Interviewer: What surface does this minibinder cover?

Designer: A largely acidic patch of loops and helices, with a few exposed hydrophobic side chains, on the peptidase M20 domain-containing protein C757.05c from Schizosaccharomyces pombe. All structures and outcomes here are computed, not measured.

Interviewer: The target sequence is: GPLNFGYLSWGQHSILEQDSVQLISHQSLLPAGDNLISLHKSLVEIESLGGNEVNVSDFLKSYLESKGLTVELQRVSSNPTVRDNVYAYLGSQRNTKVVLTSHIDTVNPFLPYYIEGDKIHGRGSCDAKSSVAAQIFAMLELMSEGKVQEGDLSLLFVVGEEIDGIGMKTVANKLNADWEVAIFGEPTENKLGVGHKGNFRFDVYAHGKACHSGYPQEGFSAIEFLLRQCVKLMDTDLPKSKLLGPSTINIGTIEGGAAANILAAEAKAEVFIRVAEDIETIRDIAEDLFDTEHSEIKVIQYSPPQYLDYDIPGMDTVVLAYATDIPYLSDRKMKIYLFGPGSIREAHGPNEYVTFSQLFEGLNGYKRMVMYNLR

The starting binder is: DEVEITVTYNGETYTYGFDTPRNSIYMILILLYRIARRGAKEVTITVTSEDPEALELLAEAIKAALELLGYKSVEITVEGNKVTITAKEGLPSPEELKKALHEALELIEKLEKE

Predicted starting complex, target first:
Amino acid sequence: GPLNFGYLSWGQHSILEQDSVQLISHQSLLPAGDNLISLHKSLVEIESLGGNEVNVSDFLKSYLESKGLTVELQRVSSNPTVRDNVYAYLGSQRNTKVVLTSHIDTVNPFLPYYIEGDKIHGRGSCDAKSSVAAQIFAMLELMSEGKVQEGDLSLLFVVGEEIDGIGMKTVANKLNADWEVAIFGEPTENKLGVGHKGNFRFDVYAHGKACHSGYPQEGFSAIEFLLRQCVKLMDTDLPKSKLLGPSTINIGTIEGGAAANILAAEAKAEVFIRVAEDIETIRDIAEDLFDTEHSEIKVIQYSPPQYLDYDIPGMDTVVLAYATDIPYLSDRKMKIYLFGPGSIREAHGPNEYVTFSQLFEGLNGYKRMVMYNLR
Amino acid sequence: DEVEITVTYNGETYTYGFDTPRNSIYMILILLYRIARRGAKEVTITVTSEDPEALELLAEAIKAALELLGYKSVEITVEGNKVTITAKEGLPSPEELKKALHEALELIEKLEKE
């Protein structure tokens, strides 16, 4: 049957091909005790909206210590609230060959935990508490199987990914742990991310000289200038990446003017470019078009595209349109993977979920990735 | 990709793919301007395309731009679906490079109409 495979890695029981289509969401059908599903439930039920992560950090410290791991809480901030990253490893060796890492904050608003059919609903059930739970159980199972030892594998869970990135930034600057391989958890439908596009977002403010529209030679139209420059931008073919595909340009808003019979003295546009290749040249284009005697540019977001490792045999790959915390560690000499349960399409919306099969496939995927890199 | 552009300067090689040759010109000129501003004395550009009109357009555009940007020796070599433009003796003044970029854009617009 479709769902009874969802918990077979726990307890080492044979596949039970029973007619369990009836309400996997029913509480009496869930495995009791300490398992992947119960950990995931505990994580999702703890509200950890960005900026308010302390309860999930404290839970993880207690949970991981109860499993025999050494746990460090890394203080990111104390004001207005305590925000701690969680770093866990075996024994006393803080430097490990592989680190499994995910973020523990979620976007707004909180959504309650519930099960409906094969779907586990709740804020963070997919992004990224599914990865957190799967990574933890990957480590615990590899430990119990005798396949990882002190110095092999660590867990790193960070705050703030969805809002300010302060968690991973603090890791990069102050944690002082070395890794050869980092495996980042995000919703990739259990496929290896080959990379994600960069973000270049900016505002343009155009300035003109108002006059009666019947005598345009006496003024300068900010709207006409801005429209012409935006058309030049949109007509520019930006370079493609073989792995990430094309860059895209979106003029998200455009506004200006006072009335139909008056040349516009002011105009504004908000522009968002999803960058596949060569963000520096794209910025030069934007500056040439918009940083002029008639306009100025205000850069809101500027992050280059990220390329990733995807060399694990037999695993499918995907190009991702969303950004991650990976760039904070991208200057280190190490392999970097991106992999996790569920789909970003459901993640930030009002109907977030992950399925039982996606969680267990994610667990097995993390185990495979760790073992490949420890060989 | 309709066009592949390879640019080599200072021992580094960069490859770009474009779908629309006419619309890629502005991007290519900004790239050449940046290379010249960084003081590259030599640059080699290889344009590869199955479209002979795209090869001709881009080769002439790139050559004209490099000459306006101050490179004194600009040579074109044609081999099948590939055109190589090699520019040497580039020591342009920083103050003049922005003006040269806009002059190159104006020249290229005139070439597209003919």
């Amino acid at each position: 049957g479709p769902l009874n495979f969802g918990y077979l890695s726990w307890g080492q029981h044979s596949i039970l091909e029973q007619d369990s289509v009836q309400l996997i969401s029913h509480q009496s059908l869930l495995p009791a005790g300490d398992n992947l599903i119960s950990l995931h439930k505990s994580l999702v039920e703890i509200e950890s909206l960005g900026g308010n992560e302390v309860n999930v950090s404290d839970f993880l410290k207690s949970y991981l210590e109860s499993k025999g791991l050494t746990v460090e809480l890394q203080r990111v901030s104390s004001n207005p609230t305590v925000r701690d990253n969680v770093y866990a490893y075996l024994g006393s060796q803080r430097n490990t060959k592989v680190v499994l890492t995910s973020h523990i904050d979620t976007v707004n608003p909180f959504l309650p935990y519930y099960i409906e059919g094969d779907k586990i609903h709740g804020r963070g059930s997919c992004d990224a508490k599914s990865s957190v739970a799967a990574q933890i159980f990957a480590m615990l199972e590899l430990m119990s199987e005798g396949k990882v030892q002190e110095g092999d594998l660590s867990l790193l869970f960070v705050v703030g990914e969805e809002i300010d990135g302060i968690g991973m930034k603090t890791v990069a600057n102050k944690l002082n742990a070395d890794w050869e391989v980092a495996i980042f958890g995000e919703p990739t439908e259990n496929k290896l991310g080959v990379g994600h596009k960069g973000n270049f977002r900016f505002d343009v403010y155009a300035h003109g000289k108002a006059c009666h529209s019947g005598y345009p030679q006496e003024g300068f139209s900010a709207i006409e200038f801005l429209l012409r420059q935006c058309v030049k931008l949109m007509d520019t073919d930006l370079p493609k990446s073989k792995l990430l595909g094309p860059s895209t340009i979106n003029i998200g808003t455009i506004e200006g003017g006072a009335a139909a019979n008056i040349l516009a003295a002011e105009a504004k546009a908000e522009v968002f470019i999803r960058v596949a290749e060569d963000i520096e040249t794209i910025r030069d284009i934007a500056e040439d078009l918009f940083d002029t005697e008639h306009s100025e540019i205000k850069v809101i977001q500027y992050s280059p595209p990220q390329y990733l490792d995807y060399d694990i045999p037999g695993m499918d790959t995907v190009v991702l349109a969303y950004a991650t915390d990976i760039p904070y560690l991208s200057d280190r000499k190490m392999k970097i993977y991106l992999f996790g349960p569920g789909s970003i399409r459901e993640a930030h919306g009002p109907n977030e979920y992950v399925t039982f099969s996606q969680l267990f496939e994610g667990l097995n995927g993390y185990k495979r990735m760790v073992m490949y890199n420890l060989r | 990709d309709e066009v592949e552009i390879t640019v080599t300067y200072n021992g580094e090689t960069y490859t770009y793919g474009f779908d629309t040759p006419r619309n890629s010109i502005y991007m290519i000129l900004i790239l050449l301007y940046r290379i010249a501003r960084r003081g590259a004395k030599e640059v080699t550009i290889t344009v590869t395309s199955e479209d002979p009109e795209a090869l001709e357009l881009l080769a002439e555009a790139i050559k004209a731009a490099l000459e306006l940007l101050g490179y004194k020796s600009v040579e074109i070599t044609v081999e099948g679906n590939k055109v190589t433009i090699t520019a040497k003796e580039g020591l342009p003044s920083p103050e003049e490079l922005k003006k040269a970029l806009h002059e190159a854009l104006e020249l290229i617009e005139k070439l597209e109409k003919e």

Each mutant is compared with the baseline, the best design so far. What does N23A do in the binder's first helix?

Designer: It is predicted to diminish binding. N23 rests against target D235 and D237 and hydrogen bonds to the backbone of both. With alanine, the binder has no reliable placement, perhaps because a methyl group is too short and nonpolar for this loop.

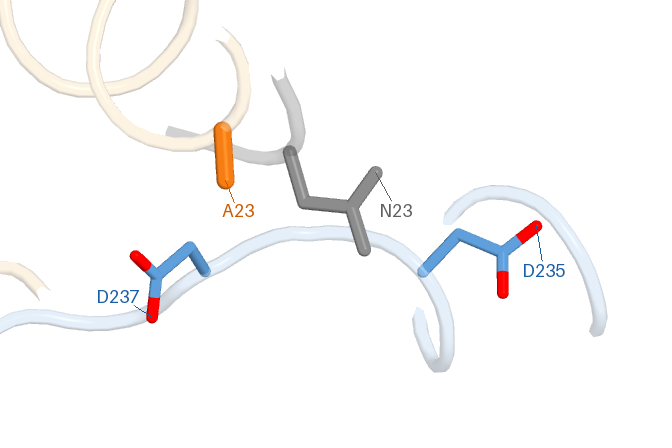
N23A beside target D235 and D237, with the old side chain gray, the new one orange and target residues blue. Only one of the repeated predictions is pictured each time, with dashes for its possible hydrogen bonds; only those that persist from model to model count as bonds in the text.

Interviewer: And R34Y, further along that helix?

Designer: The substitution is computed to be unfavorable. R34 forms salt bridges with target D278 and D284 and a hydrogen bond with target T281. The mutant's pose is uncertain, and a rigid, neutral ring probably suits this acidic cluster poorly.

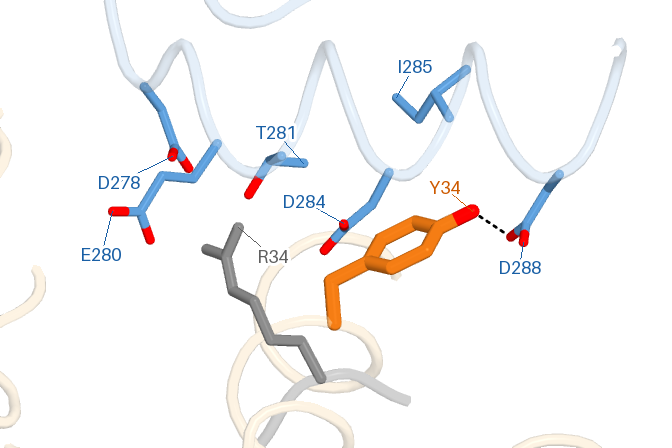
R34Y among target D278, E280, T281 and D284.

Interviewer: What about N23K?

Designer: It is predicted to boost binding and joins the baseline. Lysine gives up the hydrogen bond to target D235, but still lies against it and target D237, keeping the backbone bond to the latter. Its charge may complement those acids, although no salt bridge appears.

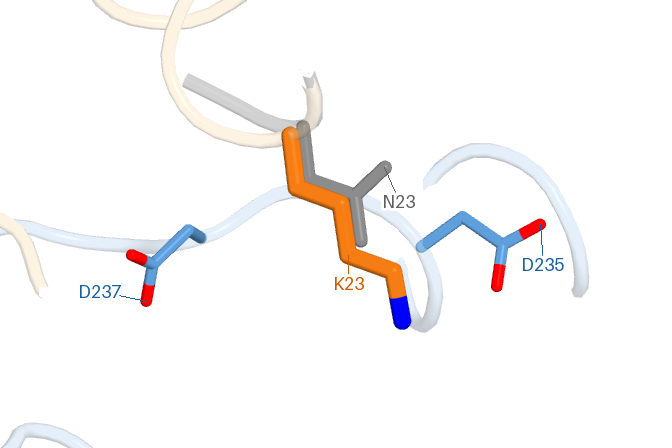
N23K beside target D235 and D237.

Interviewer: How does H102Y fare in the binder's third helix?

Designer: It is computed to be strongly unfavorable. H102 hydrogen bonds to target D288, whereas the mutant finds no dependable pose. Tyrosine's larger ring may hold its hydroxyl out of position.

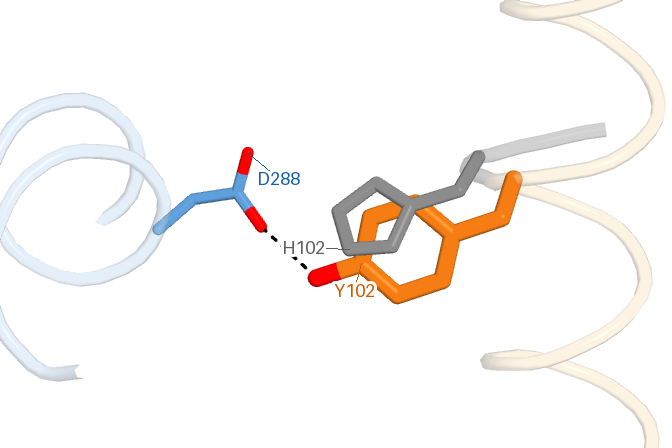
H102Y near target D288.

Interviewer: And H102K?

Designer: Lysine is predicted to diminish binding sharply. The complex becomes too uncertain to show any replacement for histidine's bond to target D288. Positive charge alone seems insufficient here.

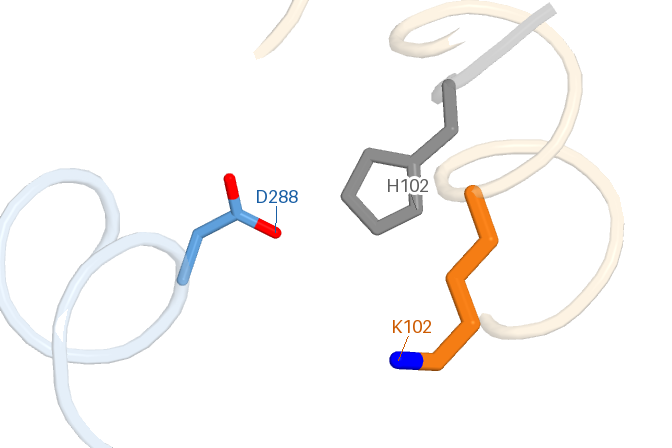
H102K near target D288.

Interviewer: What does H102R do?

Designer: Arginine is computed to be favorable and is carried forward. The hydrogen bond to target D288 becomes a salt bridge. Meanwhile, binder R34 settles against target D284 and loses its bridge to target D278. Arginine's reach and broad guanidinium group may provide a geometry that lysine cannot.

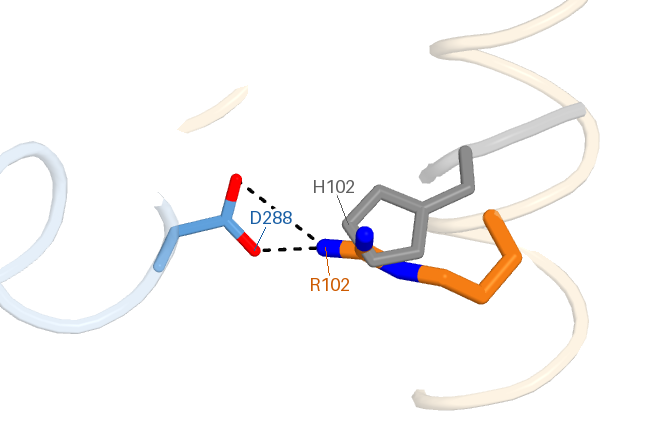
H102R near target D288.

Interviewer: What about T15H with Y16H, in the binder's second strand?

Designer: Together they are predicted to diminish binding greatly. T15 only grazes target E277, while Y16 lies against target P239, E277 and D278 and hydrogen bonds to D278. No convincing pose remains. Losing tyrosine seems the likelier cause, but the effects cannot be separated.

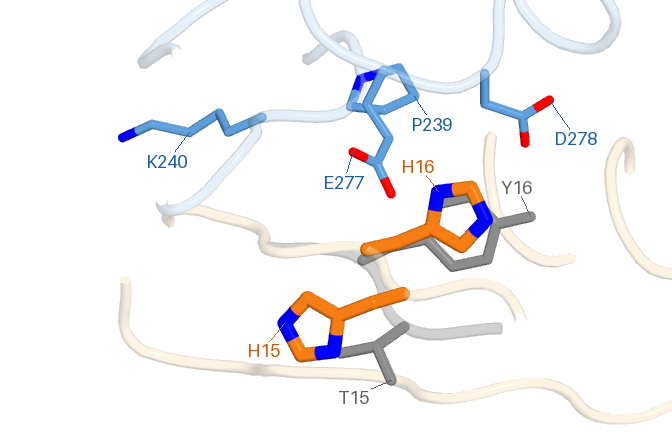
Y16H and T15H near target P239, K240, E277 and D278.

Interviewer: And F18D in that strand, with M27Y in the first helix?

Designer: This mutant is computed to be highly unfavorable. F18 covers target D237, L238 and P239, and M27 nestles among target residues including P239, I282 and I285. The new placement is unreliable. Adding a carboxylate and a hydroxyl to this mostly nonpolar patch may be costly, though neither can be blamed alone.

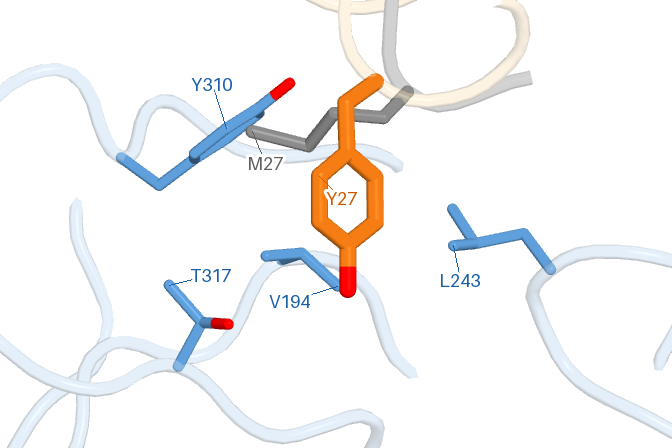
M27Y, with the old binder laid onto the new pose, near target V194, L243, Y310 and T317.

Interviewer: How does R102Q compare?

Designer: It is predicted to diminish binding. The salt bridge to target D288 disappears, and glutamine makes no lasting contact. Binder R34 regains its bridge to target D278, while binder K23 stops packing against target D237.

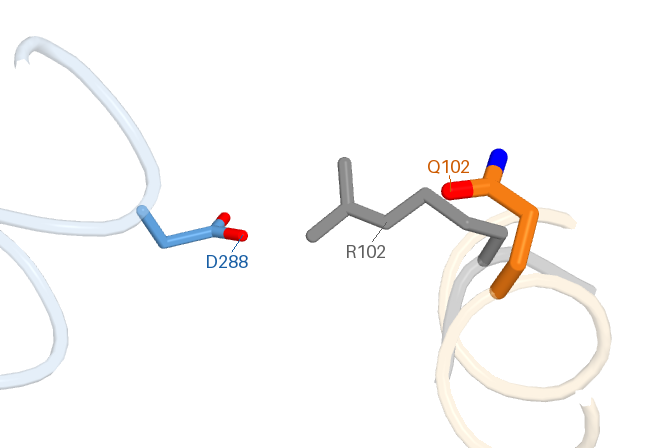
R102Q near target D288.

Interviewer: What happens with K23M?

Designer: Methionine is computed to be very unfavorable. Where lysine lies along target D235 and D237, this similarly long side chain yields no trustworthy pose. Taken with alanine and asparagine, that suggests polarity matters more than length.

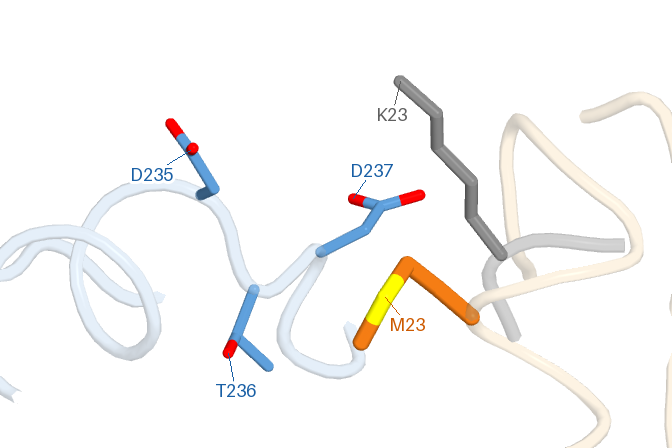
K23M, with the old binder laid onto the new pose, near target D235, T236 and D237.

Interviewer: And I30D, in the first helix?

Designer: It is predicted to diminish binding severely. I30 sits against target T281, D284 and I285, and the mutant has no well-defined position. Aspartate removes hydrophobic surface and probably repels the target's nearby acids.

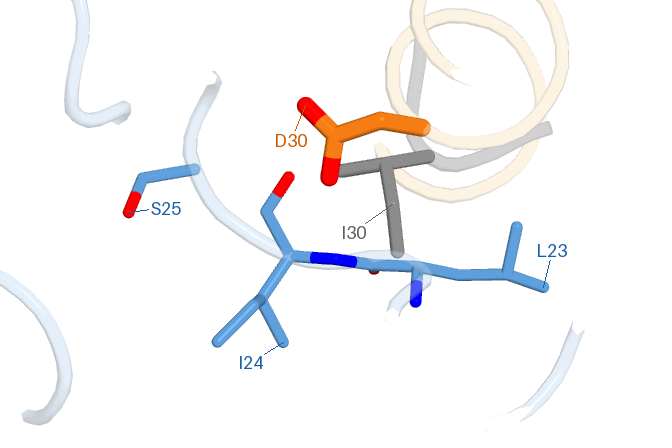
I30D, with the old binder laid onto the new pose, near target L23, I24 and S25.

Interviewer: What about G17Y in the second strand, with M27F?

Designer: The pair is predicted to boost binding greatly, and both enter the baseline. Y17 keeps glycine's backbone hydrogen bond with target K240 and adds packing against target K240 and K242. F27 retains methionine's contacts with target P239, D278, T281 and I285, but not I282. The added surface, a more rigid fit at position 27, or both could explain the gain.

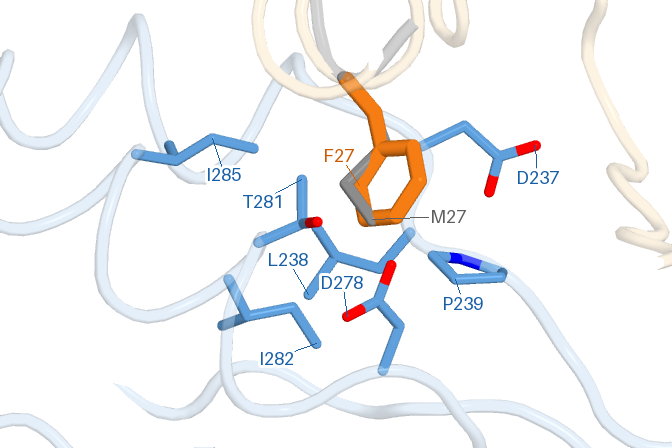
M27F among target residues including P239, D278, T281 and I285.

Interviewer: How does R34Q fare?

Designer: It is computed to be about neutral, so arginine stays. Glutamine gives up salt bridges with target E280 and D284, but hydrogen bonds to target T281, D284 and the backbone of E280. Those bonds may make up for the lost charge.

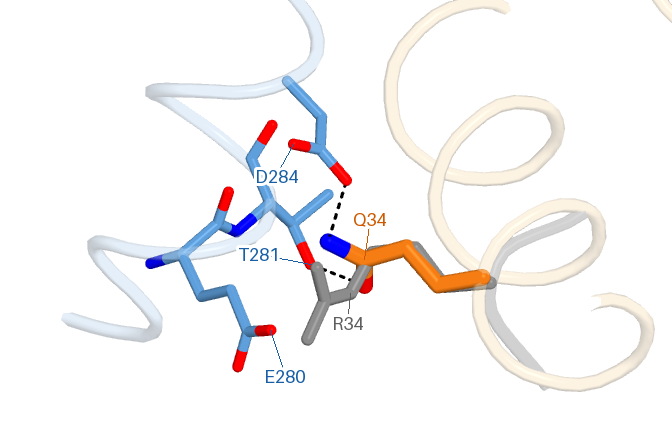
R34Q beside target E280, T281 and D284.

Interviewer: And Y17Q?

Designer: Predicted binding is essentially unchanged, and the baseline keeps tyrosine. Glutamine preserves the backbone bond to target K240 and the packing against target K240 and K242, although binder E109 loses its salt bridge to target K232. A ring appears unnecessary at position 17.

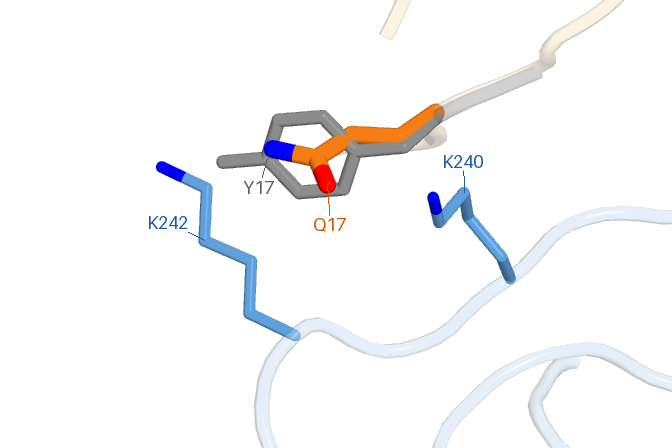
Y17Q beside target K240 and K242.

Interviewer: Which design ranks highest overall?

Designer: The one carrying G17Y, N23K, M27F and H102R, which is computed to be far more favorable than the start and has a confidently modelled interface. Its sequence is: DEVEITVTYNGETYTYYFDTPRKSIYFILILLYRIARRGAKEVTITVTSEDPEALELLAEAIKAALELLGYKSVEITVEGNKVTITAKEGLPSPEELKKALREALELIEKLEKE

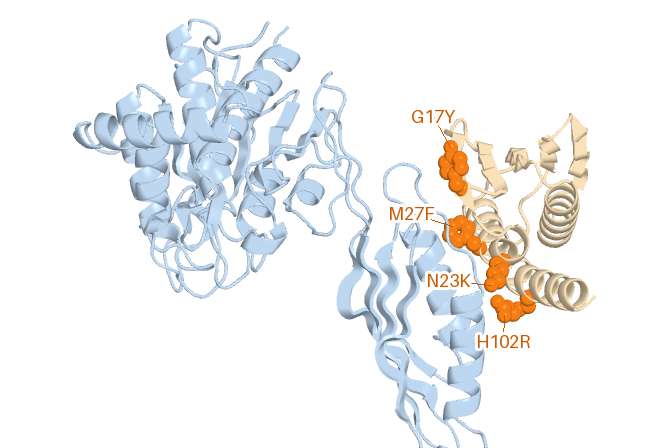
The final complex, with the target pale blue, the binder pale orange and side chains that differ from the start as orange spheres.

Interviewer: What does this target want from a binder?

Designer: The predictions favor a hydrophobic center, with binder Y16, F18, Y26, F27 and I30 covering the area around target P239 and I285. Beside it, backbone hydrogen bonds hold the target loop at D237 and K240, and either tyrosine or glutamine serves at binder position 17.

Around the acidic rim, they favor lysine at binder position 23, arginine or glutamine at 34, and arginine at 102, facing target D288. They disfavor alanine or methionine at 23, tyrosine at 34, and lysine, tyrosine or glutamine at 102. In and around the center, they argue against aspartate at binder position 30 and the paired substitutions T15H with Y16H and F18D with M27Y.